# Side-chain replacements in a nanobody directed at a Pseudomonadota chaperone

A binder at this site must cover a nonpolar helical patch while satisfying the backbone groups and arginines around it. The target is a chaperone from Pseudomonadota, possibly a single domain of it, and the binder is a 116-residue nanobody. All structures and shifts in binding are computational predictions that no measurement has confirmed.

Target sequence: MKAITKACKRVGGQSALARLLGCTHQAVQRMNACGVVPATRVLAIEALTGVSRYELRPDIFGEQPQPQQENTHA

Starting nanobody: EVQLVESGGGLVQPGRSLTLSCAASGFTLSGRTTGWYRQAPGKQRELVAAINDDDTIYADSVKGRFTISRDNAKNSIYLQMNSLRPEDTALYYCAALSLRTQQMYWGQGTQVTVSS

Numbering is sequential along each chain and follows no antibody scheme. In the starting model, the nanobody's CDR1 and CDR2 loops meet target R19 and L20, CDR3 lies against target L21, R41, A44 and A47, and framework residues Y37 and L47 touch target A47 and L48. Each step modifies the template, meaning the best design so far, and is compared with it.

## Step 1: D55->Y, Q102->Y and M104->W

Replacing D55 in CDR2 and Q102 in CDR3 with tyrosine, and M104 in CDR3 with tryptophan, is predicted to be severely damaging. In the template, D55 forms a salt bridge with target R19, Q102 hydrogen-bonds to target R41 and the L21 backbone, and M104 rests on target A47. The variant cannot be placed reliably. Lost polar pairing or added bulk could be responsible, and no single replacement can be blamed.

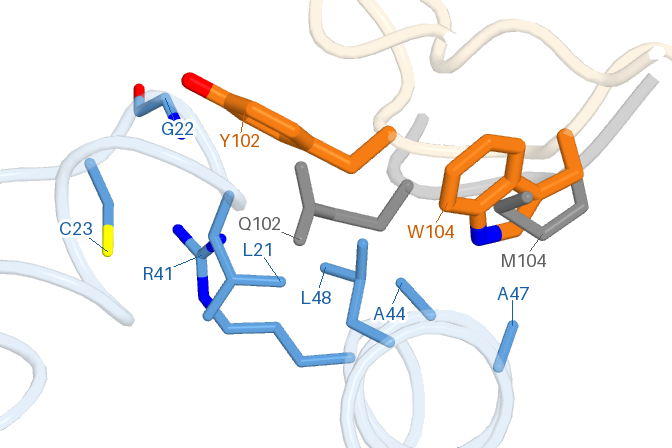
Q102->Y and M104->W are laid onto the earlier design's pose near target L21, R41 and A47, with old side chains gray, new ones orange and target residues blue. These views use one predicted model apiece and draw its polar contacts as dashes; the discussion ignores those that don't recur across predictions.

## Step 2: T33->A, N52->R and L97->Y

A variant with T33->A in CDR1, N52->R in CDR2 and L97->Y in CDR3 is expected to be a weaker binder. Nanobody T33 and N52 hydrogen-bond to the target backbone at L20 and R19, respectively, while L97 sits against target L21 and A44. All these contacts are at risk, but without a dependable model their contributions remain unresolved.

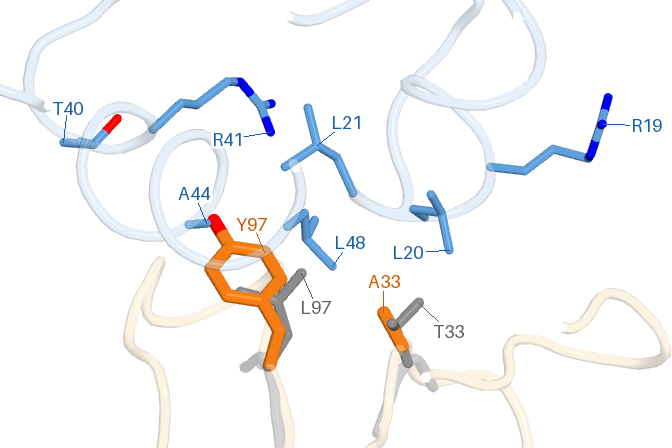
L97->Y and T33->A are superimposed on the earlier design's pose beside target L20, L21 and A44.

## Step 3: T33->G

With T33->G alone in CDR1, predicted binding is much weaker. Threonine both touches target L20 and hydrogen-bonds to its backbone. Glycine has no side chain for either role and may also loosen the loop, although the variant's bound geometry is uncertain.

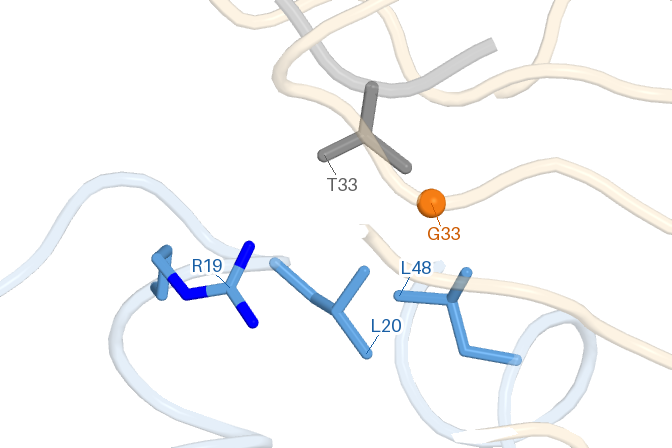
T33->G is shown with target R19, L20 and L48.

## Step 4: Q102->L

The CDR3 replacement Q102->L is predicted to be highly damaging. Glutamine lies along target R41 and hydrogen-bonds to it and to the target L21 backbone. Leucine offers comparable bulk without polar atoms, and no convincing complex emerges, which suggests that the amide matters. The starting design remains the template.

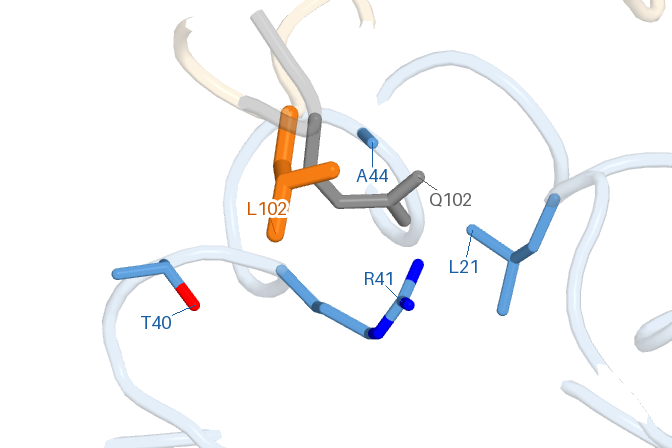
Q102->L appears beside target L21, T40, R41 and A44.

## Step 5: L99->H

L99->H, also in CDR3, is predicted to be advantageous and enters the template. Leucine only grazes target L21 and the loop residue G22. Histidine settles against both and adds a hydrogen bond to the target L20 backbone. A flat ring with polar nitrogens plausibly suits this spot, where a helix ends and leaves backbone groups available.

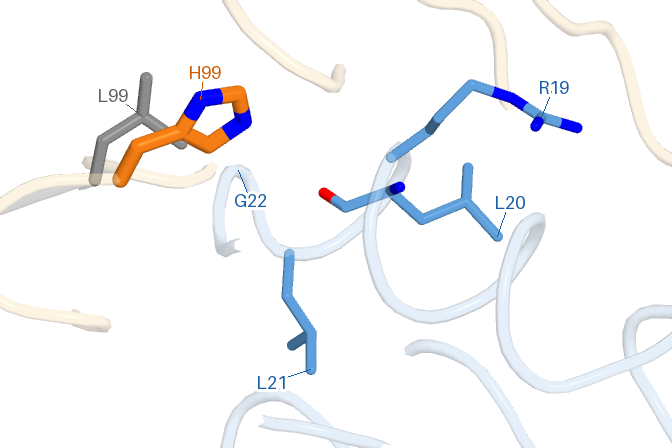
L99->H is drawn with target L20, L21 and G22.

## Step 6: Q102->E

Introducing Q102->E into CDR3 of the H99 template gives much weaker predicted binding. Glutamate has nearly the shape of glutamine and could in principle pair with target R41, yet the variant finds no well-defined placement. The carboxylate cannot donate a hydrogen bond, so it probably forfeits the link to the target L21 backbone, as leucine would.

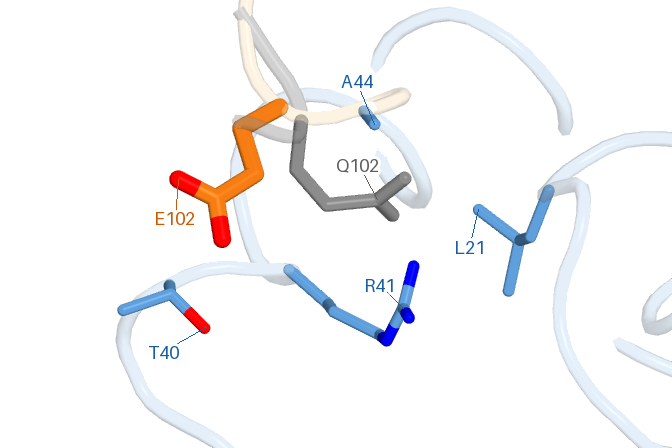
The view of Q102->E includes target L21, T40, R41 and A44.

## Step 7: T33->M

The CDR1 variant T33->M is expected to be a far weaker binder. Methionine is longer than threonine and lacks the hydroxyl that engages the target L20 backbone. Its own contacts cannot be assigned, but the result suggests that extra nonpolar surface does not compensate.

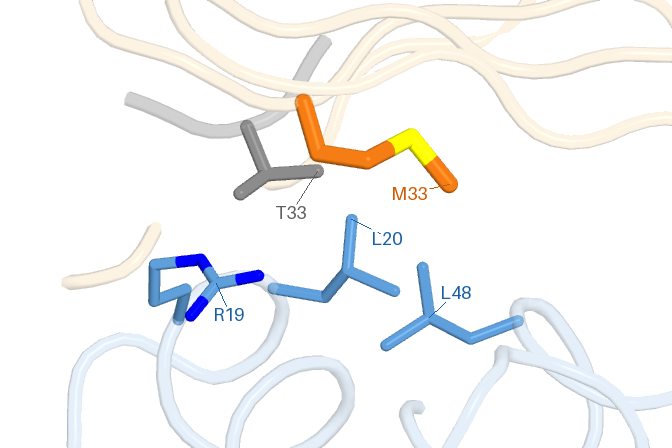
Target R19, L20 and L48 accompany the close-up of T33->M.

## Step 8: I57->P and L97->I

Predicted binding is weaker when I57->P in CDR2 is combined with L97->I in CDR3. In the current template I57 touches target V11, whereas proline touches target L20. Isoleucine at nanobody position 97 keeps target A44 but exchanges L21 for L48. Nanobody H99 also loses its hydrogen bond to the target L20 backbone. The rearranged packing may explain the decline, though either replacement could drive it.

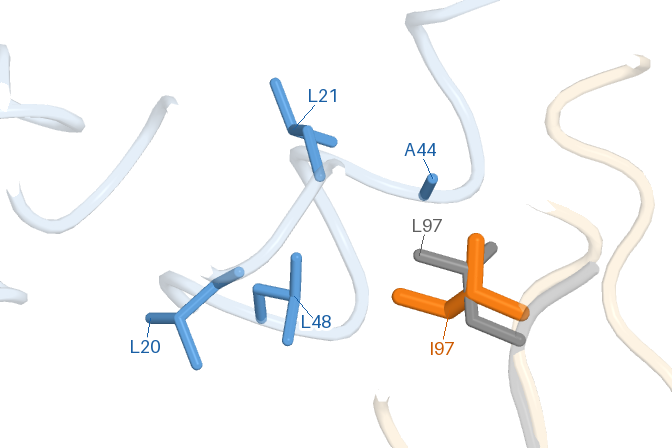
L97->I is shown among target L20, L21, A44 and L48.

## Step 9: N52->E

In CDR2, N52->E is predicted to be strongly damaging. Asparagine hydrogen-bonds to the backbone of target R19, and the glutamate variant yields no trustworthy bound structure. An acid near an arginine can look attractive, but the partner here is the main chain, for which glutamate may have unsuitable reach and hydrogen-bonding chemistry.

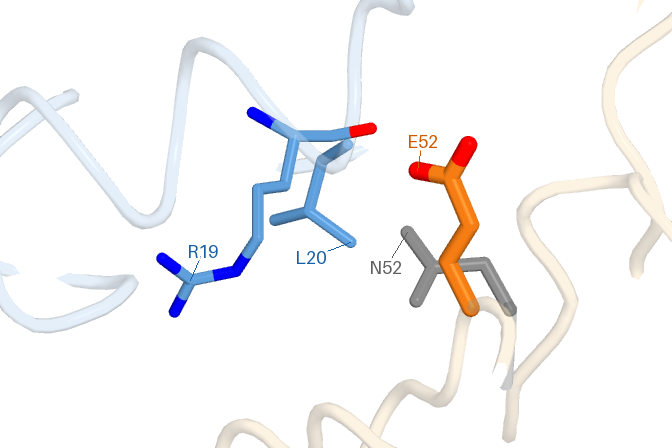
N52->E is pictured next to target R19 and L20.

## Step 10: T33->R, D54->E and T101->I

Together, T33->R in CDR1, D54->E in CDR2 and T101->I in CDR3 are expected to make a much weaker binder. In the template, T33 bonds to the target L20 backbone, D54 leans on target R19, and T101 merely brushes target T40. The new contacts are undetermined. A long, charged residue at position 33 is a reasonable suspect given the earlier replacements there, but it is not tested alone.

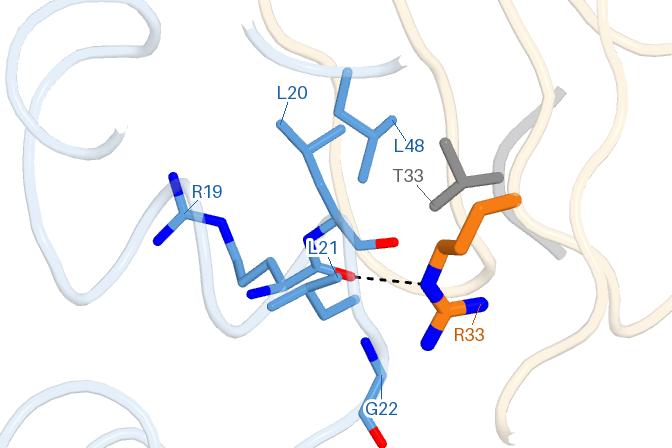
T33->R is displayed with target R19, L20, L21, G22 and L48.

## Step 11: T33->I, N52->V and Q102->D

The combination of T33->I, N52->V and Q102->D, one in each CDR, is predicted to be severely damaging. The original side chains hydrogen-bond to the target backbone at L20, R19 and L21, respectively. None of the incoming side chains is a hydrogen-bond donor, which may be why no credible complex forms in the model. Their individual effects cannot be separated in this step.

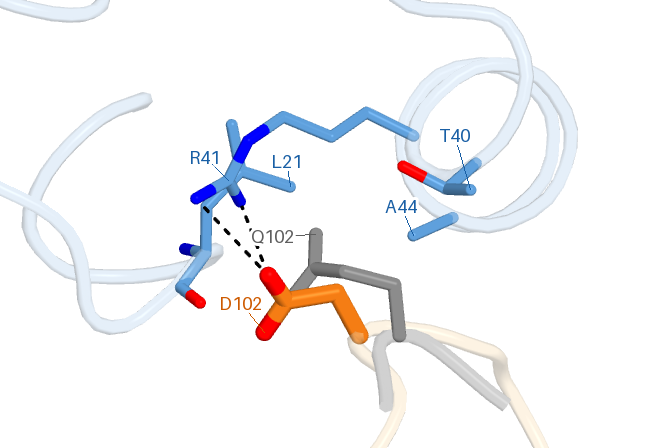
Q102->D is seen alongside target L21, T40, R41 and A44.

## Step 12: T33->I

On its own, T33->I in CDR1 makes predicted binding far weaker. Isoleucine preserves the branching of threonine but lacks the hydroxyl that bonds to the target L20 backbone, and its placement is unresolved. Since glycine and methionine fare similarly, the position appears to need a compact side chain that can hydrogen-bond. The template still differs from the start only by L99->H.

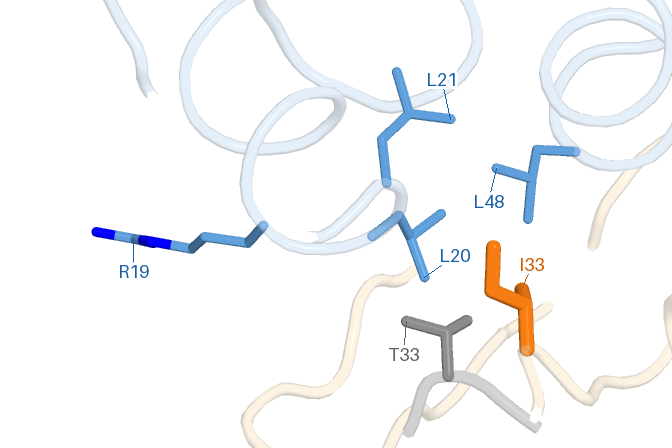
T33->I is drawn near target R19, L20, L21 and L48.

## Step 13: D55->F and I57->Y

The CDR2 pair D55->F and I57->Y is expected to give a stronger binder, and both replacements are carried forward. Aspartate contacts target R19 and forms a salt bridge with it, whereas phenylalanine spreads across target A16, R19 and L20. Tyrosine, like isoleucine, meets target V11.

Elsewhere, nanobody D54 loses contact with target R19, and H99 loses its bond to the target L20 backbone. Broader nonpolar coverage may outweigh these losses, although neither replacement is isolated.

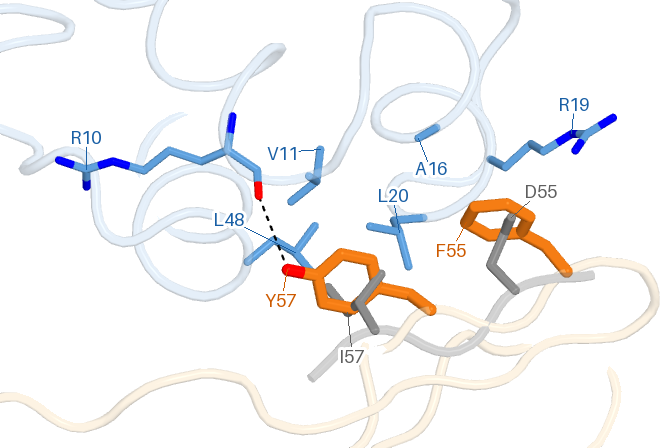
D55->F and I57->Y are shown with target V11, A16, R19 and L20.

## Step 14: Y57->L

Y57->L in CDR2 is predicted to be damaging, so the template keeps tyrosine. Both side chains touch target V11, and that contact alone does not explain the difference. Farther away, nanobody L47 parts from target L48, and nanobody Q102 from target A44. The ring may therefore influence how the whole nanobody is seated.

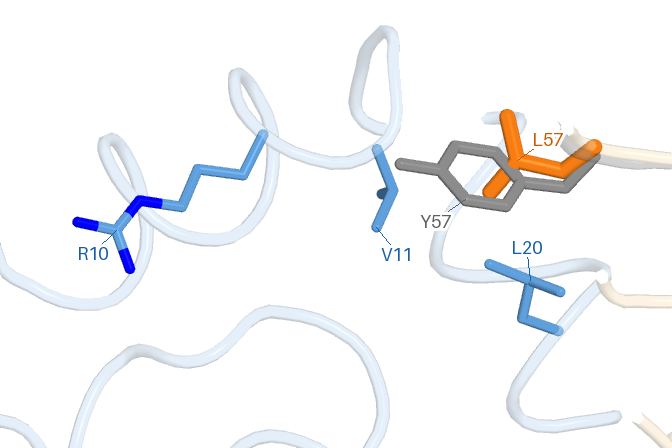
Y57->L appears with target R10, V11 and L20.

## Step 15: R32->Y, F55->V and Y57->H

With R32->Y in CDR1 and both F55->V and Y57->H in CDR2, predicted binding is much stronger, and this variant becomes the template. Valine retains only target R19 from the surface that phenylalanine covers, while histidine reaches target L20 as well as V11. Nanobody D54 gains a salt bridge with target R19, although Q102 no longer rests on target T40 or A44.

The smaller residue at position 55 may give its neighbors room to approach the target. Neither arginine nor tyrosine at position 32 makes a persistent contact, but an indirect effect is possible, so the gain belongs to the set.

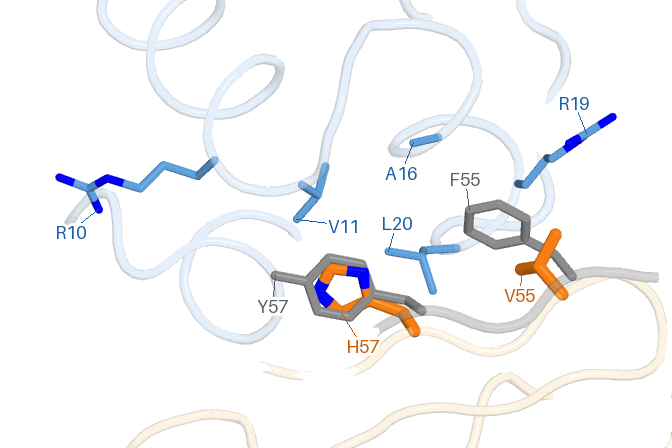
F55->V and Y57->H are pictured beside target V11, A16, R19 and L20.

## Step 16: A50->L, N52->P and D54->G

Three CDR2 replacements, A50->L, N52->P and D54->G, are jointly predicted to be highly damaging and are not retained. Alanine scarcely reaches target L20, whereas leucine contacts both L20 and L48. Proline also touches target L20 but gives up the asparagine's bond to the target R19 backbone, and glycine abandons the aspartate's packing and salt bridge with that arginine.

Nanobody L97 gains contact with target L48, while nanobody L47, V55 and H57 separate from target L48, R19 and L20, respectively. The new nonpolar contacts apparently fail to repay the lost interactions, though each replacement's share is unknown.

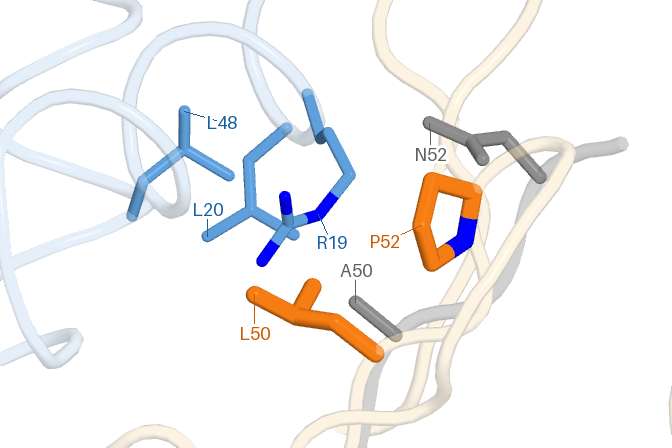
N52->P and A50->L are displayed with target R19, L20 and L48.

## The design carrying R32->Y, D55->V, I57->H and L99->H

The best design overall is the template from step 15. It is expected to be a much stronger binder than the start, and its interface is modelled with confidence.

Final nanobody: EVQLVESGGGLVQPGRSLTLSCAASGFTLSGYTTGWYRQAPGKQRELVAAINDDVTHYADSVKGRFTISRDNAKNSIYLQMNSLRPEDTALYYCAALSHRTQQMYWGQGTQVTVSS

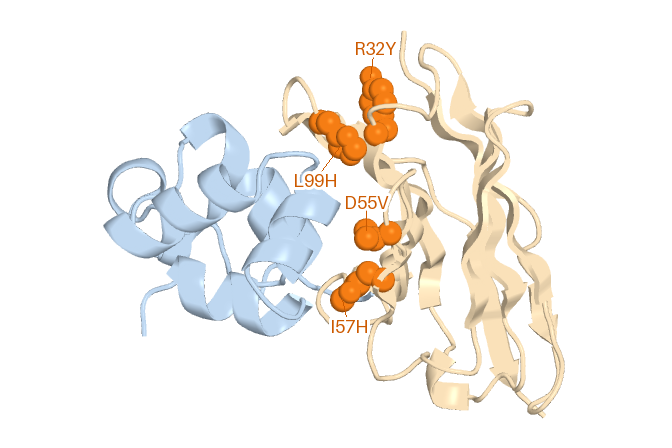
The whole final complex shows the target in pale blue and the nanobody in pale orange, with side chains that differ from the start as orange spheres.

The predictions favor neutral polar side chains that hydrogen-bond to the target backbone from R19 to L21, namely nanobody N52, T33 and Q102, the last also engaging target R41. Beside them, nanobody L47, L97 and M104 cover the nonpolar patch of target L21, A44, A47 and L48, and Y37 bonds to the target A47 backbone. These supporting positions are never varied alone, so their preferences are less certain.

Around this core, the predictions favor histidine at nanobody position 99, against target L21 and G22, and an aromatic ring at position 57, against target V11. In the best combination, a small nonpolar V55 lies on target R19 while D54 supplies the opposite charge. The replacements to avoid are chiefly those that trade the backbone-binding groups at nanobody positions 33, 52 and 102 for charge, nonpolar bulk or no side chain at all, since every such variant has weaker predicted binding.